# Nanobody swaps against PhiE125 gp8

Target, PhiE125 gp8 family phage protein: MTMFLVTPPALEPVTIADARAFLRISTESEDDILGRLITTARELVEAETGLALIDQTWRLRVDRWPRSGRLALFKYPIKAVTGVVAYRPDGAAISFLPDEFALHHDRRPQRLYMAQYPDASTFCGIEVDFIAGFGESGVEVPDTLKQAILTLTAHLYESRAGVNADAVQRSFPPIVNQMVDSWRRISL

Starting nanobody, numbered sequentially along the chain: QVQLVETGGGLVQPGGSLRLSCTASGFTFSDYDMNWVRQAPGKGLEWLSSIDVDGKYITYADSVKGRFTISRDNAKNTLYLQMNSLQPDDTAVYFCARDNELVPGDEFDYWGQGTQVTVSS

Structure prediction before any mutation:
Amino acid sequence: MTMFLVTPPALEPVTIADARAFLRISTESEDDILGRLITTARELVEAETGLALIDQTWRLRVDRWPRSGRLALFKYPIKAVTGVVAYRPDGAAISFLPDEFALHHDRRPQRLYMAQYPDASTFCGIEVDFIAGFGESGVEVPDTLKQAILTLTAHLYESRAGVNADAVQRSFPPIVNQMVDSWRRISL
Amino acid sequence: QVQLVETGGGLVQPGGSLRLSCTASGFTFSDYDMNWVRQAPGKGLEWLSSIDVDGKYITYADSVKGRFTISRDNAKNTLYLQMNSLQPDDTAVYFCARDNELVPGDEFDYWGQGTQVTVSS
């Protein structure tokens, strides 16, 4: 099971102006670094929670479909499944019609159902393309997540001389952990 | 503690019918997808059917499609399997199993003790 980001989000959940206001910065002279820090903070929050904040396109590849007919999708929230393609061993591709699969939205992880799923005796790989996100802009992103991004951005900004992004990935500030905690998916 | 208890097994003649029940306790039954699995004498486990939390999405193994019907009653915490047109090779111990919500790729985390179905000519 492998997931690929196909189309990244078109914008960030918070603006550079939001970050300036939060940090009490009155000039635009640091906008380039603020933009990079916002992107870093957003990517860290997305990685920690399994969320997609702004609409983005992903591809899931699996070797076979579950016998239950239901495939779990580990990005949340799923806006739409845009394609299901199965491959034969010779590389021939078969695309399934939209009425041949259905996304069940009732819980997390969300599940993609196929009554007539690609059989492992015939197919050697399946690709599922989907859009995940709360919406096209920060307006639809939950406020606690936007606040977490701003707080983490501020943390990175104040620490930039002595800390790299990899070190920050391992230890969110405690307040950021509190903000994202209810959004973490249950996993072992 | 999670418990699944199957009932309704027994001896039936070929062409006959049985209805199995599985009563769940120790968890919120309506939050979990449920499955039926069987094991014939001296053979491995064979998955039969799956039903989602509200009964909307149902899948059957080819070996039982058209003859078996899975259903659930969330108010009674009970899973059912209606088995029609039974044949001697349907002879097995039948288990209900809870779908695993926590680990990708695992299908079942709790099993009942099973109920014996014997189809004898």
């Amino acid at each position: 099971m492998t997931m690929f980001l196909v189309t990244p989000p078109a914008l960030e959940p918070v603006t550079i102006a939001d970050a300036r206001a939060f940090l009490r910065i009155s000039t635009e002279s640091e906008d380039d670094i603020l933009g990079r820090l916002i992107t870093t903070a957003r990517e860290l929050v997305e990685a920690e929670t399994g969320l997609a904040l702004i609409d983005q396109t992903w591809r899931l590849r699996v070797d076979r479909w579950p016998r239950s007919g239901r495939l779990a999708l580990f990005k949340y929230p799923i806006k739409a499944v845009t394609g299901v393609v199965a491959y034969r061993p010779d590389g021939a591709a078969i695309s399934f019609l939209p009425d041949e699969f259905a996304l069940h939205h009732d819980r997390r992880p969300q599940r993609l159902y196929m009554a007539q799923y690609p059989d492992a005796s015939t197919f050697c790989g399946i690709e599922v393309d989907f859009i995940a996100g709360f919406g096209e802009s920060g307006v639809e992103v939950p406020d606690t997540l936007k606040q977490a991004i701003l707080t983490l951005t501020a943390h990175l900004y104040e620490s930039r001389a002595g800390v790299n992004a990899d070190a920050v990935q391992r230890s969110f500030p405690p307040i950021v952990n509190q903000m994202v905690d209810s959004w973490r998916r249950i996993s072992l | 503690q999670v418990q699944l208890v199957e009932t309704g097994g027994g001896l039936v003649q070929p062409g006959g019918s049985l209805r199995l029940s599985c009563t769940a306790s120790g968890f919120t039954f309506s939050d979990y997808d449920m499955n039926w699995v069987r094991q014939a004498p001296g053979k491995g486990l064979e998955w039969l059917s799956s039903i989602d939390v509200d009964g909307k999405y149902i899948t059957y193994a080819d070996s039982v499609k058209g003859r078996f019907t899975i259903s659930r009653d969330n108010a009674k915490n009970t899973l059912y399997l209606q088995m029609n047109s039974l044949q001697p090779d349907d002879t097995a111990v039948y288990f209900c199993a809870r779908d695993n919500e926590l680990v990708p790729g695992d299908e079942f985390d709790y099993w009942g003790q099973g109920t014996q179905v014997t189809v004898s000519s």

All structures and binding effects here are computed rather than measured.

## Round 1

Q: What happens to predicted binding if we go with D99->E/P104->V in the binder's CDR3?

A: It improves, and this design becomes the incumbent. V104 keeps proline's contact with target F74, adds target M1 and L71, and forms a backbone-to-backbone hydrogen bond with target A72. Valine has the backbone NH that proline lacks, a plausible advantage. E99 only grazes target R70 and R111, but the two swaps' effects cannot be separated.

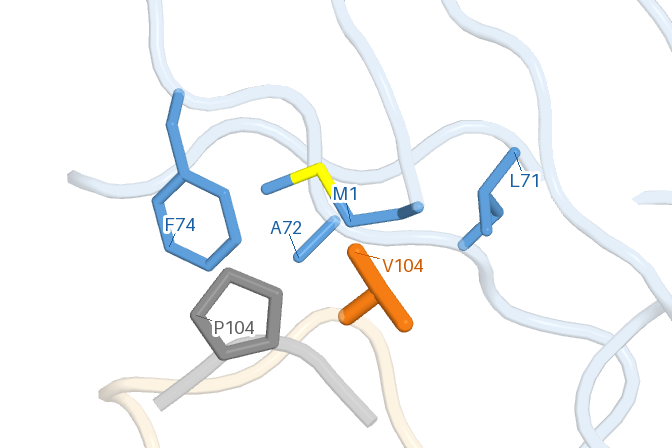
P104->V near target M1, L71, A72 and F74, with the old side chain gray, the new one orange and target residues blue. In every panel, a dashed line is a polar contact in that particular model; the discussion ignores those that don't recur across predictions.

## Round 2

Q: What is the expected affinity change for D33->K in CDR1?

A: A large decrease. D33 forms salt bridges with target R70, R107 and R111, whereas the lysine variant cannot be placed reliably. A positive charge among these arginines is probably repelled.

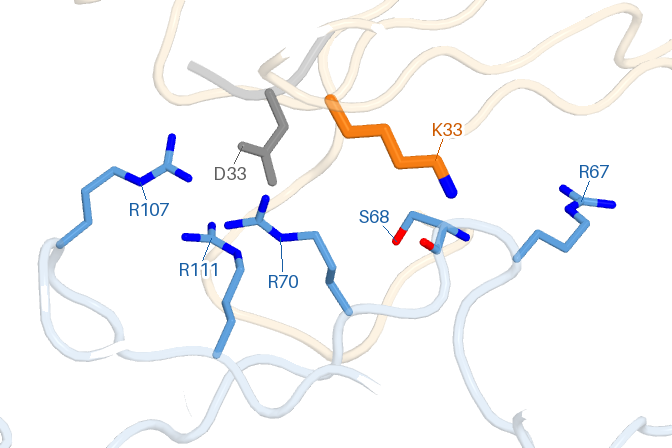
D33->K with target R70, R107 and R111.

## Round 3

Q: Does V53->A/V104->F hold the target more tightly?

A: Seemingly not; its predicted grip loosens. In CDR2, V53 rests against target R107, which alanine scarcely reaches. F104 gains target P66 but loses target F74 and the backbone bond to target A72. The ring may be too bulky, though either swap could be responsible.

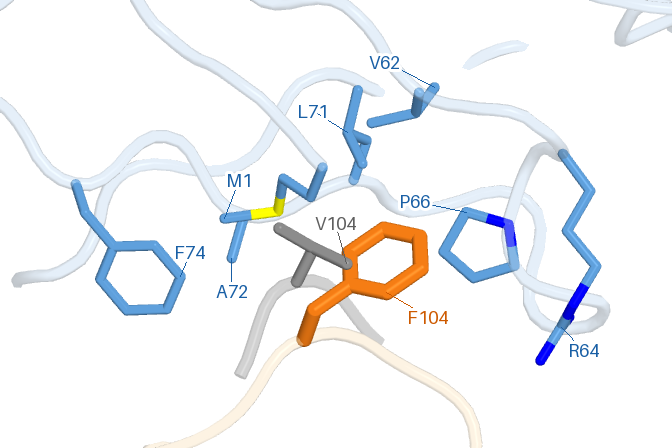
V104->F with target M1, P66, L71, A72 and F74.

## Round 4

Q: Is D52->A in CDR2 a gain or a loss for binding?

A: A predicted loss. Alanine still touches target R70 but gives up aspartate's contact and hydrogen bond with target H104. A polar, acidic group seems to suit this spot beside an arginine and a histidine.

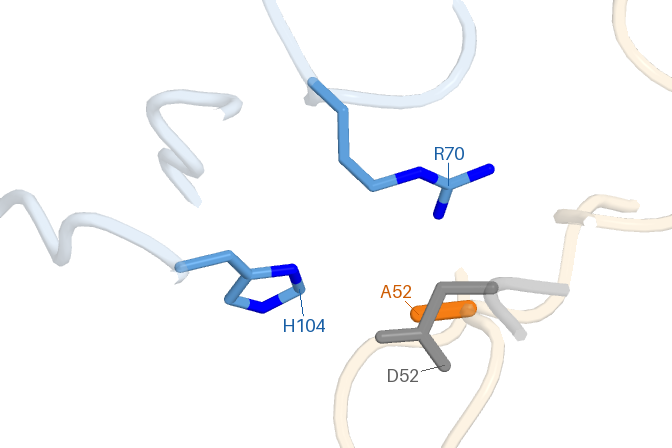
D52->A with target R70 and H104.

## Round 5

Q: How does D52->T/V53->T in CDR2 compare with the incumbent?

A: Its computed affinity falls short. T52 touches target R70 and H104 but loses the hydrogen bond to the latter. T53 trades contact with target R107 for a hydrogen bond to target D106. Binder D54 gains a bond to target H104 but sits near the like-charged target D106, so the new bonds may not repay their costs.

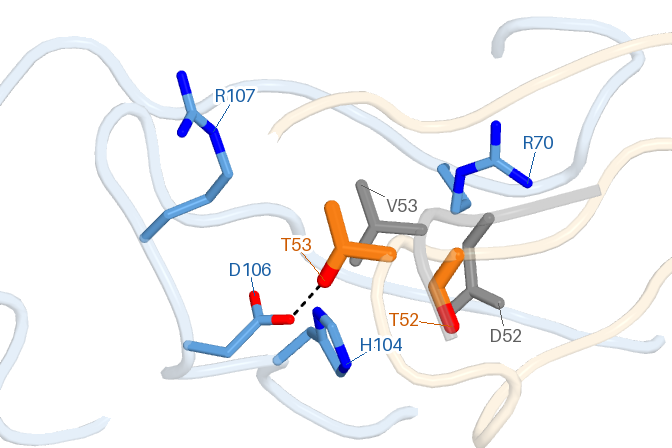
D52->T/V53->T with target R70, H104, D106 and R107.

## Round 6

Q: What happens to modelled binding with L102->R in CDR3?

A: It improves, and the swap joins the incumbent. Leucine lies against target I186 and L188, arginine against target S187 and L188. A long, polar side chain may suit this end of the target chain. Elsewhere, binder D54 gains a hydrogen bond to target H104, while binder D52 leaves that histidine and binder V53 leaves target R107.

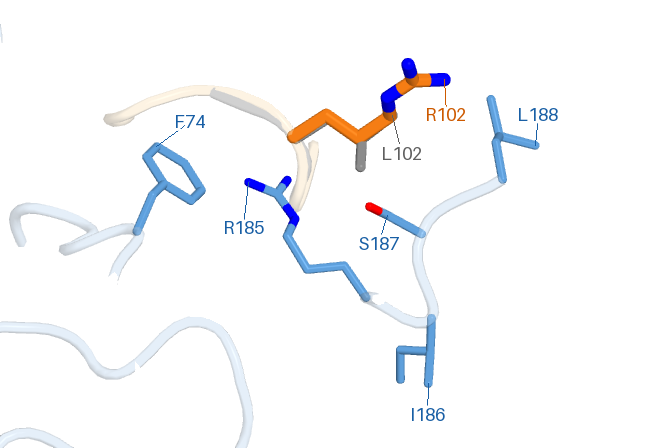
L102->R with target I186, S187 and L188.

## Round 7

Q: What affinity change is expected for V53->D in CDR2?

A: A decrease. Valine now touches target H105; aspartate instead forms a salt bridge with target R107, and binder K56 loses contact with target H104. The new charge pair apparently fails to offset the disturbed fit along this loop.

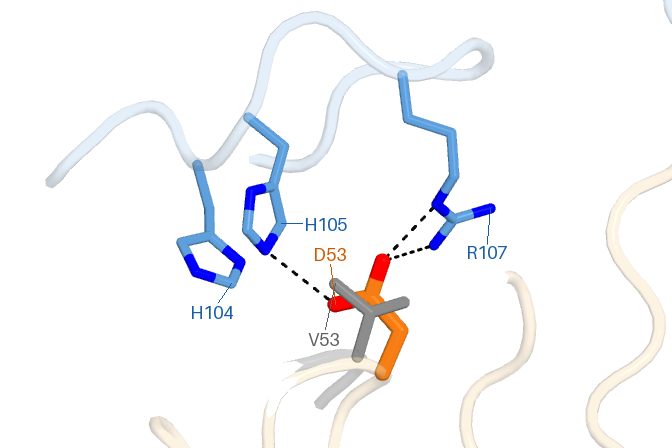
V53->D with target H104, H105 and R107.

## Round 8

Q: Does V103->T/F108->Y in CDR3 hold the target more tightly?

A: Yes, by prediction, and both swaps are carried forward. T103, like valine, only brushes target A72, F74 and R111. Y108 just reaches target R67, where phenylalanine has no lasting contact. Each swap introduces a hydroxyl, but these faint contacts do not explain the gain.

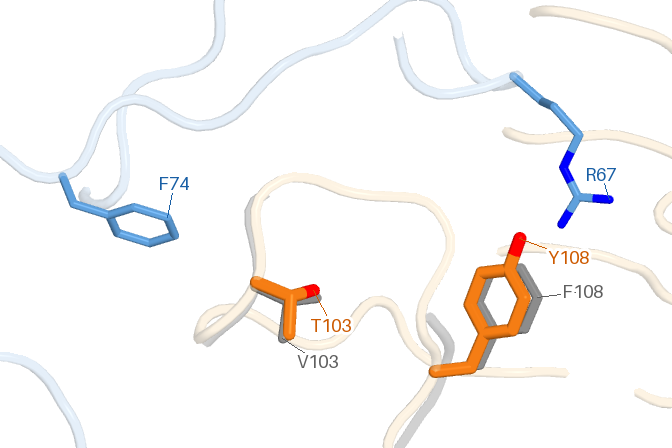
V103->T/F108->Y with target R67 and F74.

## Round 9

Q: Would you call D52->A/D54->S in CDR2 a gain or a loss?

A: A loss, as modelled. Position 52 stays against target R70, but serine drops D54's hydrogen bond and contact with target H104, and binder K56 lets go of it too. Since D52->A alone is unfavorable in round 4, serine's share is uncertain.

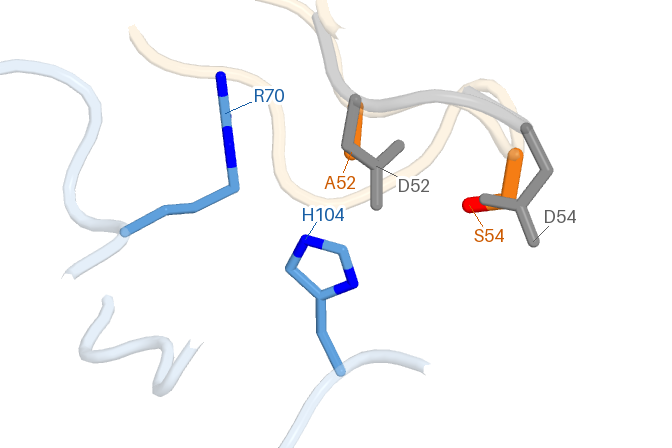
D52->A/D54->S with target R70 and H104.

## Round 10

Q: How does V53->D/G105->A measure up to the incumbent?

A: It falls far short in predicted affinity. D53 gives up valine's contact with target H105 and only skims its neighbors. Binder D54 and K56 no longer rest on target H104, and D54 nears the like-charged target D106. In CDR3, A105 presses on target P66, which glycine hardly meets. Round 7 makes D53 a suspect, without explaining the larger drop.

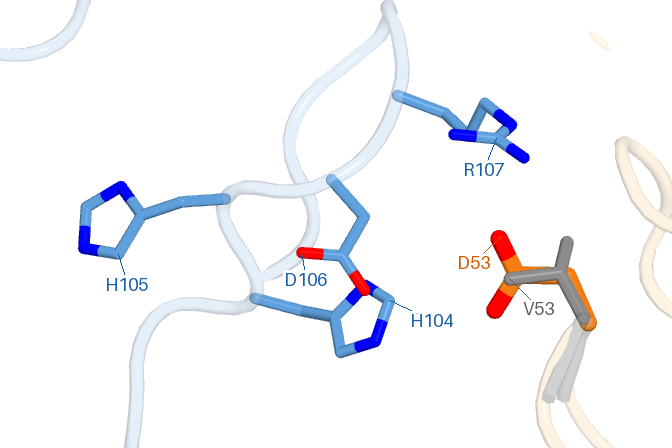
V53->D with target H104, H105, D106 and R107.

## Round 11

Q: What happens to predicted binding with Y57->F/G105->A?

A: It is roughly unchanged, so the incumbent stays. In CDR2, F57 keeps tyrosine's backbone bond to target R70 and its contacts with target H104 and Y113, adding target A102. The hydroxyl may therefore be dispensable. A105 gains target P66 and a backbone bond to target R64, perhaps offset by contacts lost at binder S50, D52 and D54.

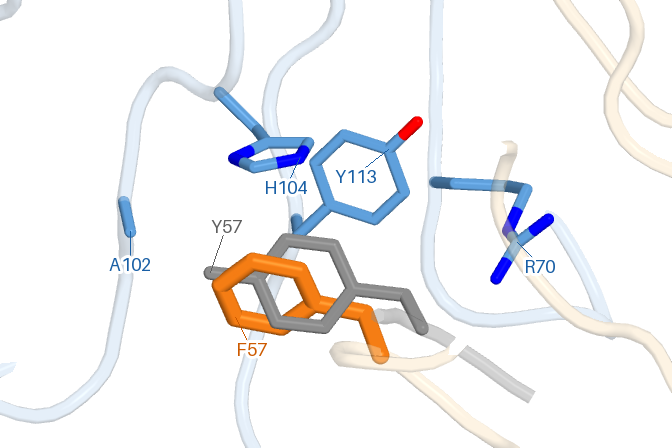
Y57->F with target R70, A102, H104 and Y113.

## Round 12

Q: What is the expected affinity change for D54->S/Y57->F in CDR2?

A: A decrease. F57 preserves tyrosine's contacts, but S54 loses aspartate's hold on target H104. Binder K56 also leaves that histidine, and binder S50 loses its hydrogen bond to target R70. The contacts point toward D54->S, although it is not isolated.

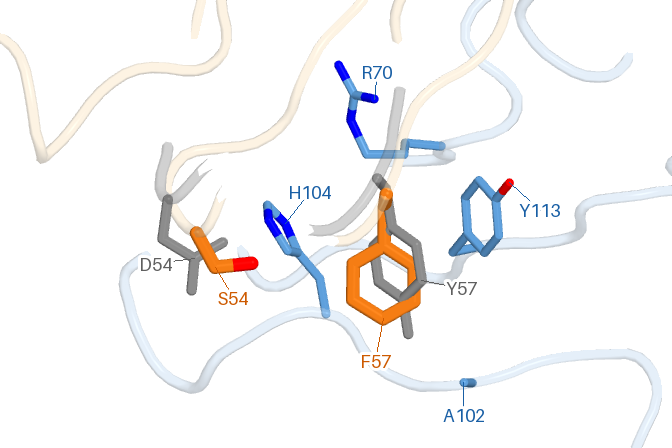
D54->S/Y57->F with target R70, A102, H104 and Y113.

## Round 13

Q: Does D52->A alone tighten the current incumbent's grip?

A: Seemingly not; the modelled grip loosens. Both side chains touch target R70, but with alanine, binder D54 and K56 stop resting on target H104. D52 may help position its loop as well as complement the arginine's charge.

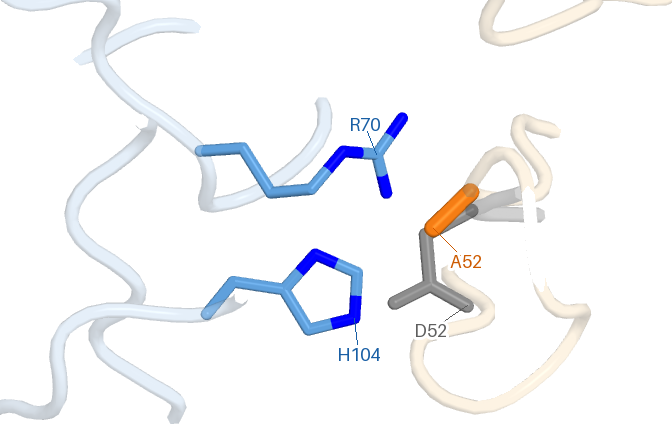
D52->A with target R70 and H104.

## Round 14

Q: Is I58->F/Y108->R a gain or a loss for binding?

A: A large predicted loss. In CDR2, F58 is as peripheral as isoleucine, grazing target Y113 and now R70. In CDR3, R108 replaces tyrosine's light touch on target R67 with a nearby positive charge. Repulsion is a plausible cause, but the paired swaps also cost binder S50's bond to target R70 and binder D54's packing against target H104.

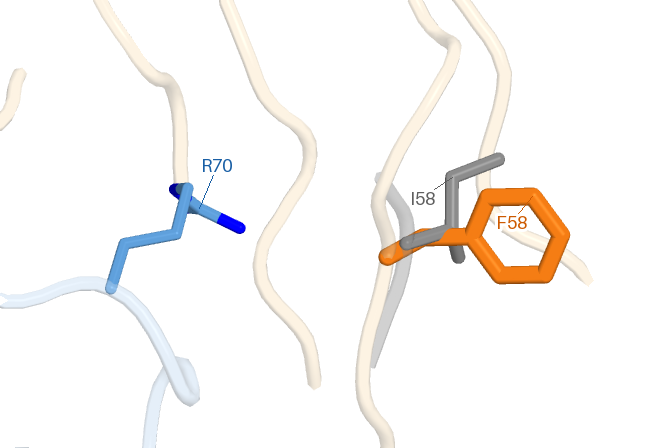
I58->F with target R70.

## Round 15

Q: How does D54->S/E101->L compare with the incumbent?

A: It is predicted to fall short. In CDR3, leucine meets target P109 as glutamate does, but removes a negative charge beside an arginine-rich loop. S54 loses the hydrogen bond to target H104, and binder K56 again loses contact there. Either swap could contribute.

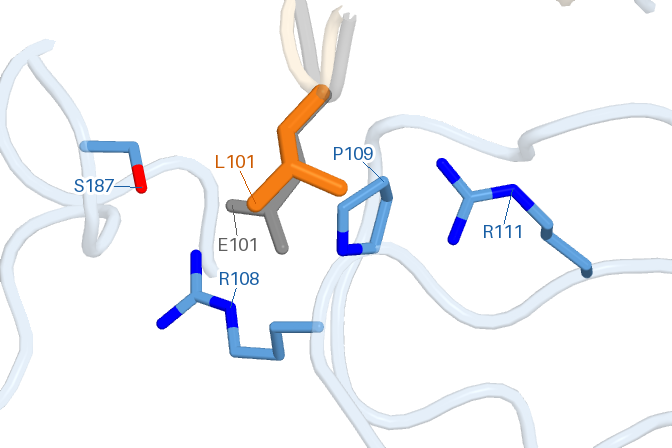
E101->L with target R108, P109, R111 and S187.

## Round 16

Q: What happens to computed binding with S30->R/V104->I?

A: Nothing much, and neither swap is kept. In CDR1, R30 loses serine's backbone bond to target R107. I104 retains valine's contacts with target M1 and L71 and its backbone bond to target A72, adding target V62. The swaps may each be neutral or may cancel.

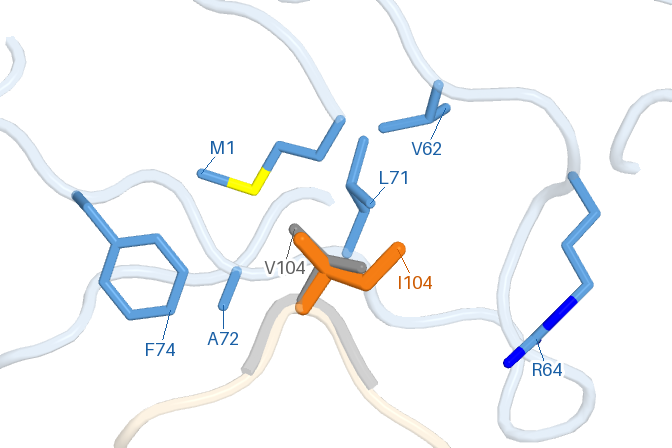
V104->I with target M1, V62, L71 and A72.

## The resulting design

The best design carries D99->E/L102->R/V103->T/P104->V/F108->Y, from rounds 1, 6 and 8. Its predicted binding is far better than the starting nanobody's, with moderate confidence in the modelled interface.

Final sequence: QVQLVETGGGLVQPGGSLRLSCTASGFTFSDYDMNWVRQAPGKGLEWLSSIDVDGKYITYADSVKGRFTISRDNAKNTLYLQMNSLQPDDTAVYFCARENERTVGDEYDYWGQGTQVTVSS

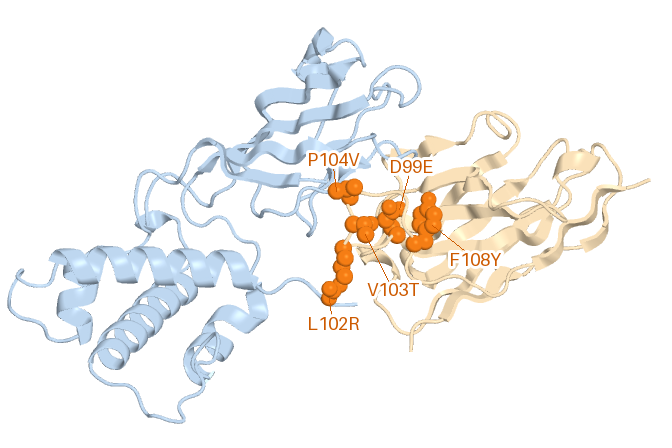
The final complex, with the target pale blue, the binder pale orange and side chains that differ from the start as orange spheres.

## What this target wants

The predictions favor acidic binder residues facing the target's arginines: D31 at target R107, D33 at target R70 and R111, and binder D106 at target R67.

In CDR2, they favor keeping D52 against target R70, V53 against target H105, and D54 and K56 against target H104. An aromatic ring at binder position 57 meets target H104 and Y113, while the small hydroxyl residues S50 and T59 hydrogen-bond to target R70 and S68, respectively.

In CDR3, they favor R102 beside target S187 and, judging from paired swaps, a branched aliphatic residue at 104 that touches target M1 and L71 while its backbone bonds to target A72. Binder T103 and Y108 are favored together, for unclear reasons.

The predictions argue against lysine at binder position 33, alanine at 52 and aspartate at 53, even when that aspartate adds a salt bridge. Less directly, they discourage serine at 54, phenylalanine at 104 and arginine at 108.